# Lecture Notes: Building a Binder Against *Panagrolaimus* Lysozyme

The target is lysozyme from *Panagrolaimus*; the sequence shown may be one domain of it.

Target sequence: MKSFCVILVLLAYSTTITCRKYGFDSTQNITVSQFACLANEGYSFFIARIYRSKGIVDDVGLENIARASEAGFHEIHGYFFPCLKSECRQSAAQQIDEAFTALEEEGLEIDKLWLDIQIENGSWGTDKKHNQAFIKELIDEAEHETEKVGIYTQNDSWKNIVGIDWNYANNKYLWYPRFNKTPEELTSVFMPFGGWKKPKLHQFDQNVKSKCDVKINRSWDIDPQEF

Starting binder sequence: LLLTIITAALAAAQAAIARVLQRDLDSRRYPNGDDDDDRGDDEPEPLTPEGEAKLDKKLARAVDLAAEREILRQLFGPEEGDRRARELRRQR

Backbone model:
């Protein structure tokens, strides 16, 4: 999919060109040629999983960061799945440290880190205060490593994991899944929660077979900083 | 004590080398998006001269960063040492 520019022509006003900024995420091993193909299709940012919910660094994700950079992507984010399973001996802070240590060892950098806070992770217990403390520790440690920390979540996940009104992360970016297959202005349909008034990223489509032989999830940046 | 610091830094460097080597090996076993199934018996693709040079740079970087971080952790404790290591990384 190529980026689309919408030319808004107003009779009394100057012509305004509005372009949506599209990105994608995938956990698949993606070659440099496939990243180049995706860049040509109009995707301008990539989100790599850097930590898996079983408590290990995502080696495929790290290699994808390197290959995306080689293919010319200049905006690359990390996506972090925390492990809350009893088998995990790492604290929240130790998990963040493992992920960023691996990035540093590989000479890799990311522009934003997204923390996955969703029911589908399968590891969250019912003690909301415990969950809040764990997420707070994730955020606090991540902010030692990067200025831009965000949360991937939606209303039901936030409600069940921490409580719908818990607003500790309200000044962090929100990556909001709502799978309507197309980009959507969310101002009329977004129900505020967690102190967020609007998302930064909208993940609008999932499991799309791209023209580049890569299965991707698609997002757009609601308020991009362009040109 | 100095001996304790040196021993800890060497151990951290050895761990970092192992991590980088394992990631390099895995990347050469699954270059084109193979499934996550166990392919530990597969022989990895050979290193090219360009790949070897890239790996050497990664190893040198990993050793330097791991030793530096561990020295700082020994001198200032885990939390302050890590903070100082992150600050030094940002200055590079």
């Amino acid at each position: 999919m190529k980026s689309f520019c919408v030319i808004l022509v107003l009779l009394a006003y100057s012509t305004t060109i509005t372009c949506r900024k599209y990105g994608f995420d995938s956990t698949q091993n993606i070659t440099v040629s496939q990243f180049a193909c995706l860049a040509n299709e109009g995707y301008s940012f990539f989100i790599a999983r850097i930590y898996r919910s079983k408590g290990i660094v995502d080696d495929v994700g790290l290699e994808n960061i390197a290959r995306a950079s080689e293919a010319g992507f200049h905006e690359i984010h990390g996506y972090f799945f925390p492990c809350l399973k009893s088998e995990c001996r790492q604290s929240a802070a130790q998990q963040i440290d493992e992920a960023f240590t691996a990035l540093e060892e590989e000479g890799l950098e990311i522009d934003k880190l997204w923390l996955d806070i969703q029911i589908e992770n399968g590891s969250w217990g019912t003690d909301k205060k415990h969950n809040q403390a764990f997420i707070k520790e994730l955020i606090d440690e991540a902010e030692h490593e990067t200025e831009k920390v965000g949360i991937y979540t939606q209303n039901d996940s936030w409600k069940n994991i921490v409580g719908i009104d818990w607003n500790y992360a309200n000044n962090k970016y929100l990556w909001y899944p709502r799978f309507n297959k197309t980009p959507e202005e969310l101002t009329s349909v977004f129900m505020p929660f967690g102190g967020w008034k609007k998302p930064k990223l909208h993940q609008f489509d999932q499991n799309v077979k791209s023209k580049c032989d890569v299965k991707i999830n698609r997002s757009w940046d609601i308020d991009p900083q362009e040109f | 004590l100095l001996l304790t610091i040196i021993t800890a830094a060497l151990a951290a460097a050895q761990a970092a080398i192992a991590r980088v080597l394992q990631r390099d090996l895995d990347s050469r076993r699954y270059p084109n998006g193979d499934d996550d199934d166990d392919r530990g018996d597969d022989e990895p693709e050979p290193l090219t001269p360009e790949g070897e040079a890239k790996l050497d740079k990664k190893l040198a970087r990993a050793v330097d960063l791991a030793a530096e971080r561990e020295i700082l952790r020994q001198l200032f404790g885990p939390e302050e040492g890590d903070r100082r290591a992150r600050e030094l990384r940002r200055q590079r």

Everything that follows is computed rather than measured: the structures are models, and each effect on binding is a call based on how a structure prediction model judged the interface.

## Trial 1: R19Y and D64E

Bearing the R19Y and D64E mutations, the binder is predicted to bind the target more strongly, and it becomes the template. The starting design has no reliable modelled placement, so the old contacts of Arg19 and Asp64 cannot be described. In the new model, binder Tyr19, on helix 1, lies against target Ile56, Val57 and Glu98, with hydrogen bonds to the backbone of Val57 and to Glu98. Binder Glu64, on helix 2, has no lasting contact. A likely reason for the gain is that tyrosine offers both an aromatic ring for the nonpolar residues and a hydroxyl for hydrogen bonding, though the two mutations were tested together.

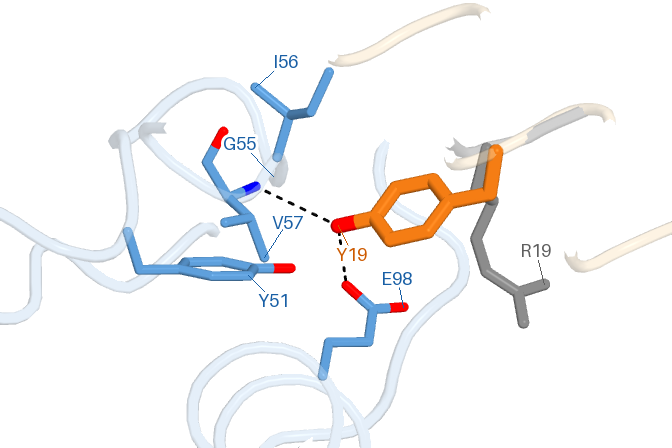
Close-up of R19Y, with the old binder laid onto the new pose; the old side chain is gray, the new one orange, and target residues Tyr51, Gly55, Ile56, Val57 and Glu98 are blue. These views use one predicted model apiece and draw its polar contacts as dashes; the discussion ignores those that don't recur across predictions.

## Trial 2: Q22L and K58Y

Against the target, the Q22L and K58Y variant is predicted to perform far worse than the template, which stays as it is. In the template, binder Gln22 on helix 1 rests on target Ile56, while binder Lys58 on helix 2 forms salt bridges with target Asp59 and Glu106. The variant has no trustworthy modelled placement, so its new contacts are unknown. Tyrosine cannot replace the positive charge of lysine beside two acids, which may account for part of the loss; the share due to Q22L is unresolved.

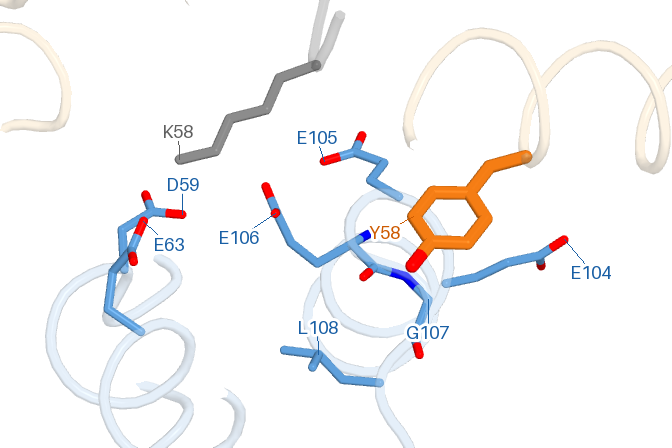
Close-up of K58Y, with the variant laid onto the earlier design's pose, near target residues Asp59, Glu63, Glu104, Glu105 and Glu106.

## Trial 3: R23P and G33P

Predicted binding verdict, R23P and G33P in the binder: much worsened. The template is kept. Its Arg23, on helix 1, packs against target Ile56, Val57 and Asp59 and forms salt bridges with Asp59 and Glu105. Its Gly33, in a loop, makes only light contact with target Thr27 and Arg49. With both prolines in place, the model no longer settles on a dependable interface. Proline lacks arginine's charge and is also a poor fit within a helix, so R23P is a plausible contributor, but the pair does not separate the two effects.

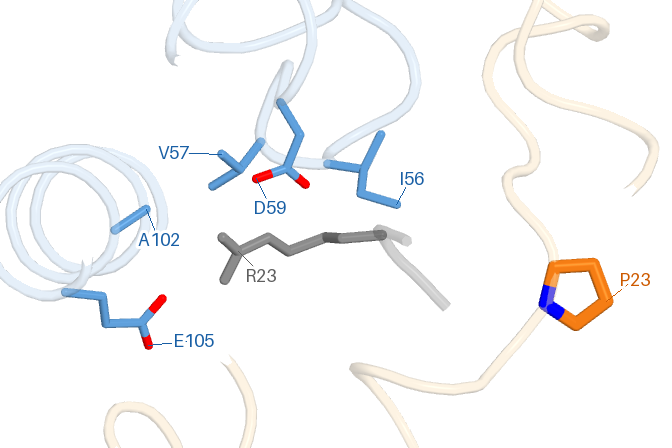
Close-up of R23P, with the variant laid onto the earlier design's pose, near target residues Ile56, Val57, Asp59, Ala102 and Glu105.

## Trial 4: R23N and S27M

Bearing the R23N and S27M mutations, the binder is predicted to bind the target far less strongly, so the template does not change. Arg23 has the packing and salt bridges described in trial 3. Binder Ser27, also on helix 1, only grazes target Asp59 and Val60. No reliable interface is modelled for the variant. Asparagine is polar but uncharged and shorter than arginine, so it probably cannot replace the pairing with Asp59 and Glu105. Whether methionine at position 27 also does harm remains open.

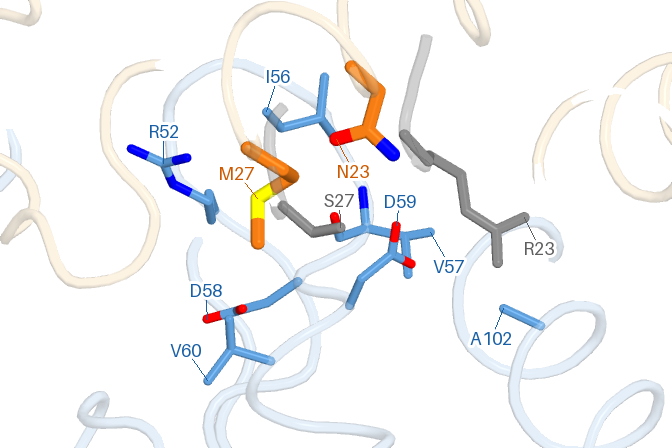
Close-up of R23N and S27M, near target residues Arg52, Ile56, Val57, Asp59 and Val60.

## Trial 5: K58Q and R61Y

Against the target, the K58Q and R61Y variant is predicted to perform far worse than the template, which carries on unchanged. Both positions lie on helix 2. Binder Lys58 pairs with target Asp59 and Glu106, and binder Arg61 forms a salt bridge with target Glu104 while packing on Glu105. The variant's placement is too uncertain to read contacts from. Two positive charges are removed opposite a strongly acidic surface, a reasonable explanation for the combined loss.

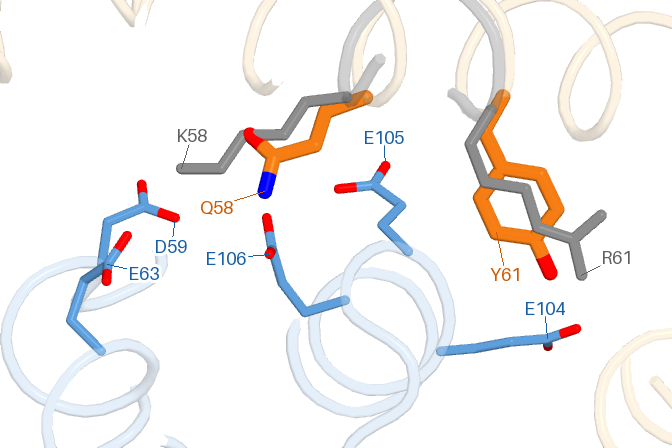
Close-up of K58Q and R61Y, with the variant laid onto the earlier design's pose, near target residues Asp59, Glu63, Glu104, Glu105 and Glu106.

## Trial 6: Y19K and R89N

Predicted binding verdict, Y19K and R89N in the binder: much worsened. The template remains in place. Its Tyr19 packs on target Ile56, Val57 and Glu98 and hydrogen-bonds to the Val57 backbone and to Glu98. Its Arg89, on helix 3, forms salt bridges with target Asp97, Glu104 and Glu145. The variant loses a confident interface. Lysine has no aromatic ring and asparagine has no charge, so either mutation could plausibly weaken the fit.

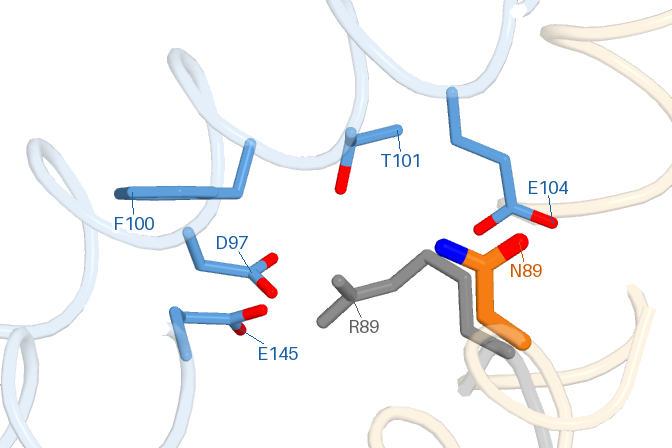
Close-up of R89N, with the variant laid onto the earlier design's pose, near target residues Asp97, Phe100, Thr101, Glu104 and Glu145.

## Trial 7: D41N and R90M

Bearing the D41N and R90M mutations, the binder is predicted to bind the target more strongly, and it becomes the new template. Position 41, in a loop, has no lasting target contact before or after. On helix 3, binder Arg90 had a hydrogen bond to the backbone of target His144 and a salt bridge with Glu145; Met90 instead packs on Glu145. Elsewhere, binder Leu65 now packs on target Glu105 and Arg86 on Glu145, while Arg89 loses its salt bridge with Asp97. The added packing may outweigh the lost polar contacts, but the contacts do not prove it.

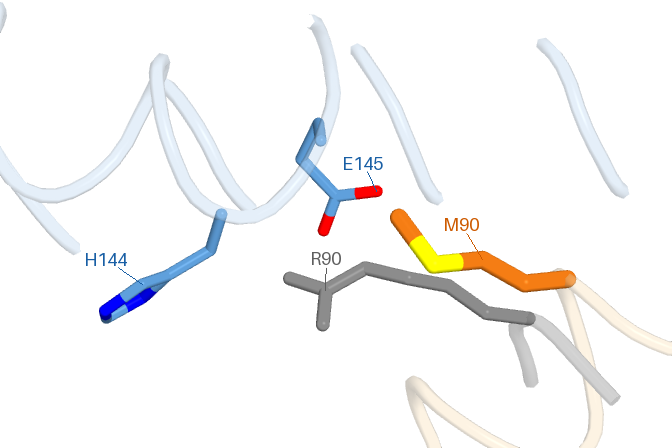
Close-up of R90M, near target residues His144 and Glu145.

## Trial 8: Y19F, R23E and D34I

Against the target, the Y19F, R23E and D34I variant is predicted to perform far worse than the template, which is retained. Tyr19 and Arg23 hold the helix 1 contacts already described, and binder Asp34, in a loop, forms salt bridges with target Arg49 and Arg52. No dependable placement is modelled for the variant. R23E puts a negative charge where the template faces target Asp59 and Glu105, so repulsion is a likely factor. Phenylalanine also lacks tyrosine's hydroxyl, and isoleucine lacks aspartate's charge; the three effects cannot be separated.

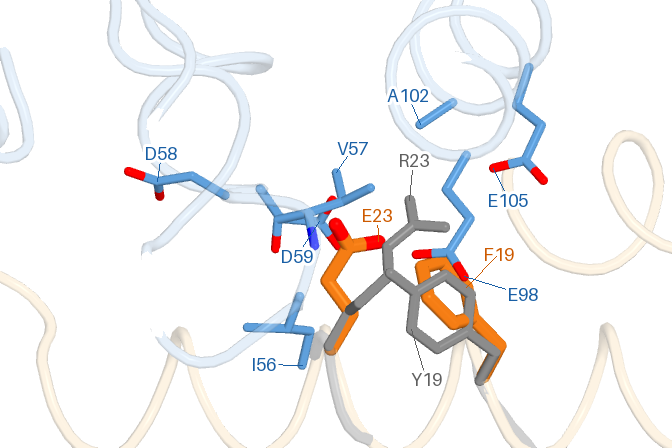
Close-up of Y19F and R23E, with the variant laid onto the earlier design's pose, near target residues Ile56, Val57, Asp59, Glu98 and Glu105.

## Trial 9: D24N and D26E

Predicted binding verdict, D24N and D26E in the binder: much worsened. The template stands. On its helix 1, Asp24 only brushes target Asp59, whereas Asp26 forms salt bridges with target Arg52 and Lys54. The variant has no reliable interface. Glutamate keeps the negative charge of Asp26 but is longer, so side-chain length may matter here. That remains tentative, since D24N was changed at the same time.

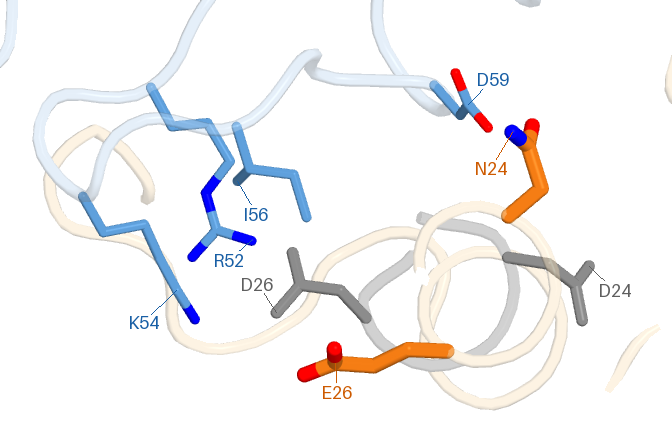
Close-up of D26E and D24N, with the variant laid onto the earlier design's pose, near target residues Arg52, Lys54, Ile56 and Asp59.

## Trial 10: G33Y and L65K

Bearing the G33Y and L65K mutations, the binder is predicted to bind the target far less strongly, and the template is unchanged. Loop residue Gly33 lightly touches target Thr27 and Arg49; Leu65, on helix 2, packs on target Glu104 and Glu105. The variant's interface cannot be modelled with confidence. Lysine might look attractive beside two glutamates, yet the pair fails. One possible reason is the bulk of tyrosine in place of glycine, but the contacts cannot assign the blame.

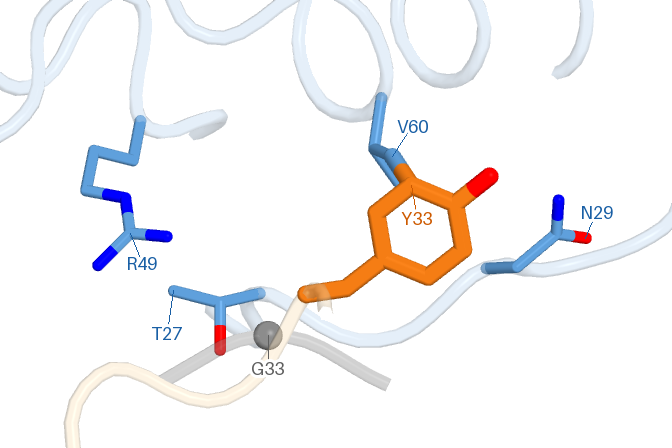
Close-up of G33Y, near target residues Thr27, Asn29, Arg49 and Val60.

## Trial 11: Y19F and D34I

Against the target, the Y19F and D34I variant is predicted to perform far worse than the template, which goes forward again. This repeats two of the trial 8 mutations with Arg23 left intact, so R23E is not needed for a large loss. Phenylalanine keeps an aromatic ring but cannot make the hydrogen bonds of Tyr19's hydroxyl, and isoleucine cannot form the salt bridges of Asp34 with target Arg49 and Arg52. Either change, or both, may be responsible.

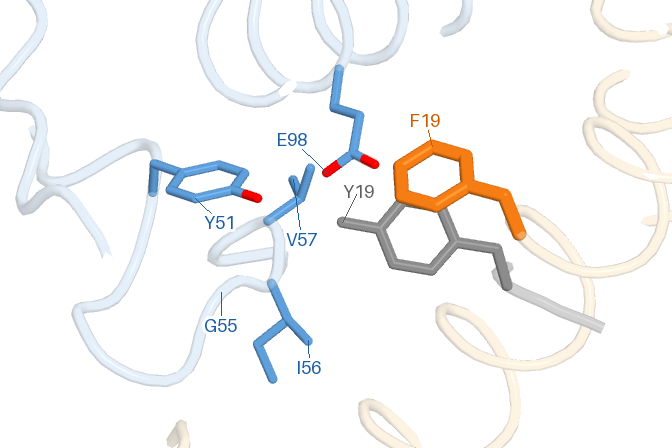
Close-up of Y19F, near target residues Tyr51, Gly55, Ile56, Val57 and Glu98.

## Trial 12: D34N and K54R

Predicted binding verdict, D34N and K54R in the binder: improved. This variant becomes the template. Loop residue Asp34 gives up its salt bridges with target Arg49 and Arg52, and Asn34 makes a hydrogen bond to Arg52 through its own backbone. On helix 2, Lys54 only grazed target Glu63, while Arg54 packs on Glu63 and forms a salt bridge with Glu106. The new charge pairing at position 54 may compensate for what position 34 loses, though the two were not tested apart.

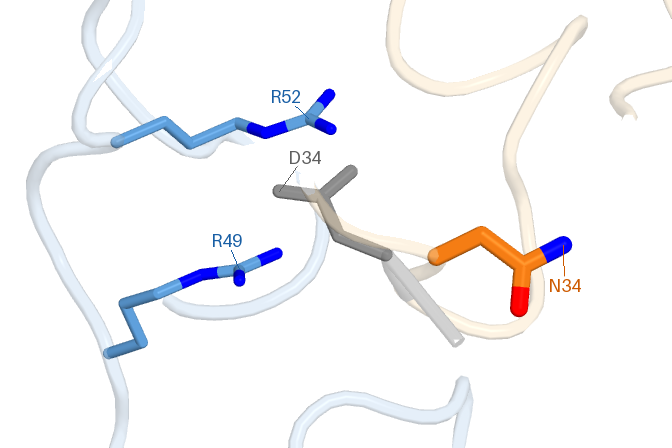
Close-up of D34N, near target residues Arg49 and Arg52.

## Trial 13: R23K and D35N

Bearing the R23K and D35N mutations, the binder is predicted to bind the target far less strongly; the template holds. Arg23 has its familiar packing and acidic partners, and loop residue Asp35 forms a salt bridge with target Arg49. The variant has no settled interface. Lysine keeps the positive charge at 23, whereas asparagine removes the negative charge at 35, so the lost pairing with Arg49 is a plausible cause. A specific need for arginine at 23 is also possible.

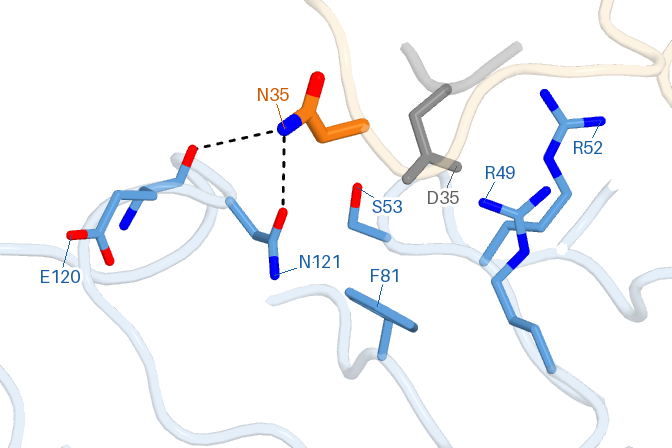
Close-up of D35N, near target residues Arg49, Arg52, Ser53, Phe81 and Asn121.

## Trial 14: Y30M and D35E

Against the target, the Y30M and D35E variant is predicted to perform worse than the template, which is kept. This time the interface is still modelled. Loop residue Tyr30 had light contact with target Arg52, Lys54 and Val60; Met30 packs on Arg52. Glu35 keeps the salt bridge with Arg49, packs on Arg49 and Phe81, and hydrogen-bonds to Ser53. Binder Asn32 gains a backbone hydrogen bond with Gln28, but Ser27 loses packing on Asp59 and Pro31 loses a backbone hydrogen bond with Asn29. These mixed changes do not clearly explain the decline.

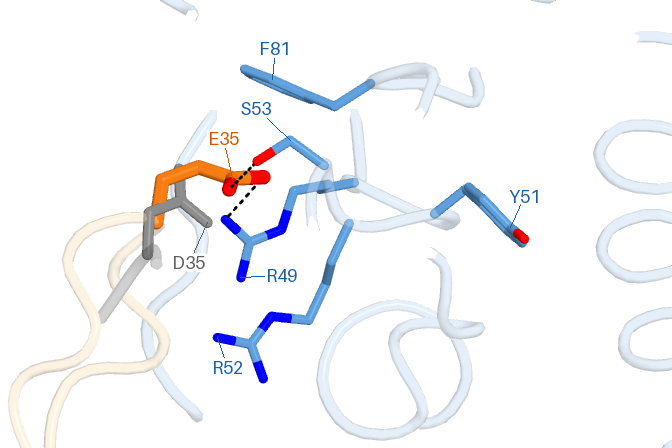
Close-up of D35E, near target residues Arg49, Tyr51, Arg52, Ser53 and Phe81.

## Trial 15: L65Q and R92F

Predicted binding verdict, L65Q and R92F in the binder: much worsened. The template does not move. Its Leu65, on helix 2, packs on target Glu104 and Glu105, and its Arg92, in a loop, makes slight contact with Glu104. The variant yields no reliable placement. Glutamine is more polar than leucine and may pack less well, while R92F removes a positive charge near an acid; the trial does not rank the two.

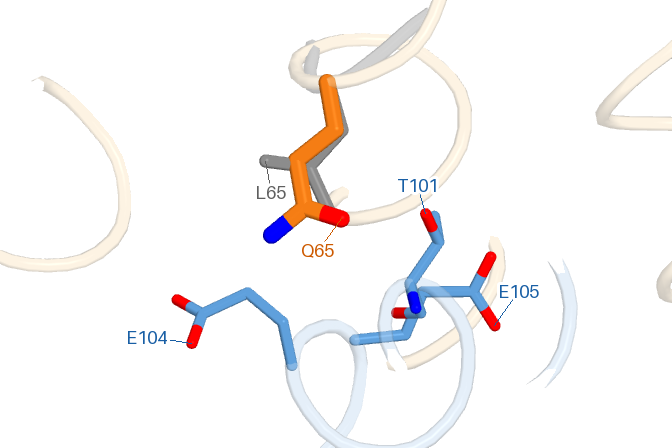
Close-up of L65Q, with the variant laid onto the earlier design's pose, near target residues Thr101, Glu104 and Glu105.

## Trial 16: V20D and D36E

Bearing the V20D and D36E mutations, the binder is predicted to bind the target far less strongly, leaving the template in place. Val20, on helix 1, lightly touches target Glu105, and loop residue Asp36 lightly touches Asn121. No confident interface survives in the variant. Aspartate at position 20 adds a negative charge near an acidic target residue, so repulsion is a fair inference. D36E keeps its charge, but its effect is not isolated.

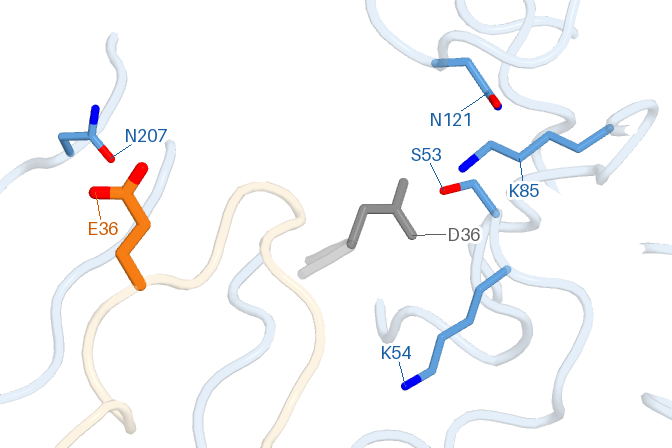
Close-up of D36E, with the variant laid onto the earlier design's pose, near target residues Ser53, Lys54, Lys85 and Asn121.

## Trial 17: R86S and R89H

Against the target, the R86S and R89H variant is predicted to perform far worse than the template, which persists. Both positions are on helix 3. Arg86 forms a salt bridge with target Glu141 and packs on His144 and Glu145; Arg89 pairs with Asp97 and Glu145 and packs on Glu104. The variant's placement is unreliable. Serine is small and uncharged, and histidine is less dependably charged than arginine, so weaker pairing with the acids is a likely explanation for the joint loss.

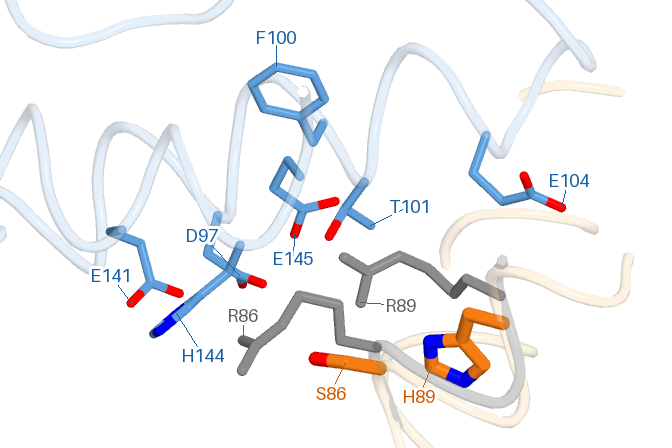
Close-up of R89H and R86S, with the variant laid onto the earlier design's pose, near target residues Asp97, Glu104, Glu141, His144 and Glu145.

## Trial 18: L1M, L47I and D56A

Predicted binding verdict, L1M, L47I and D56A in the binder: improved. The variant replaces the template. Positions 1 and 47 are in loops and position 56 is on helix 2; none has a lasting target contact before or after. The contacts therefore do not explain the gain, and no single mutation can be credited.

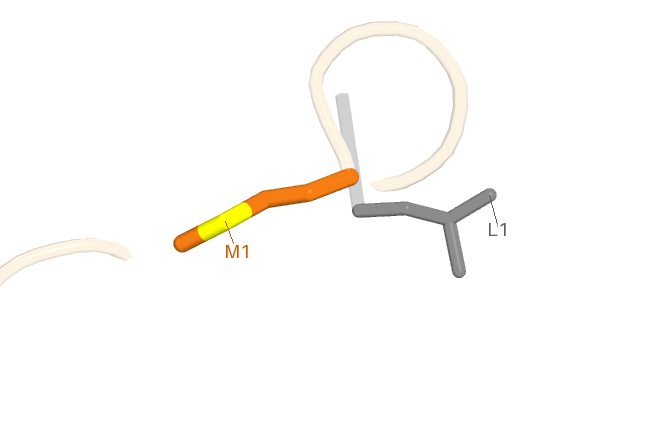
Close-up of L1M, where no target residue is close enough to be drawn.

## The Final Design

The trial 18 variant is the overall best, predicted to bind far better than the starting design, with a confidently modelled interface.

Final binder sequence: MLLTIITAALAAAQAAIAYVLQRDLDSRRYPNGNDDDDRGNDEPEPITPEGEARLAKKLARAVELAAEREILRQLFGPEEGDRRARELRMQR

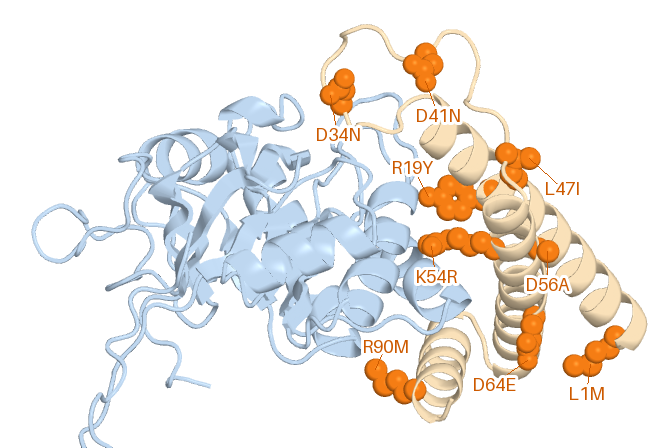
The whole final complex, with the target pale blue, the binder pale orange, and the side chains that differ from the start shown as orange spheres.

## What This Target Wants from a Binder

The predictions favor a binder whose positive side chains face the target's acidic helices. Arg23, Arg54, Lys58, Arg61, Arg69, Arg86 and Arg89 all form salt bridges with target acids in the final model. Every trial that replaced Arg23, Lys58, Arg61, Arg86 or Arg89 was predicted far worse, though always alongside another mutation. At position 23 even lysine failed, in company with D35N, so keeping arginine is the safer choice. Position 69 was never varied.

Position 19 favors tyrosine, which combines an aromatic ring with a hydroxyl beside target Ile56, Val57 and Glu98; lysine and phenylalanine both appeared in much weaker variants. Position 65 favors leucine, since lysine and glutamine both came with large losses. Methionine at position 90 is compatible with a better design, though D41N arrived with it.

Near target Arg49, Arg52 and Lys54, the predictions favor acids at binder positions 26 and 35. Aspartate looks preferable to glutamate at both, but each swap was paired. Position 34 is subtler: asparagine was accepted alongside K54R, while isoleucine appeared only in failing combinations. Glycine is the prudent choice at 33, where proline and tyrosine both accompanied large losses.

The things to avoid are negative charge facing the target's acids, loss of the arginines that pair with them, and bulk at position 33. The last trial adds a caution: mutations far from the interface can shift a prediction for reasons the contacts do not reveal.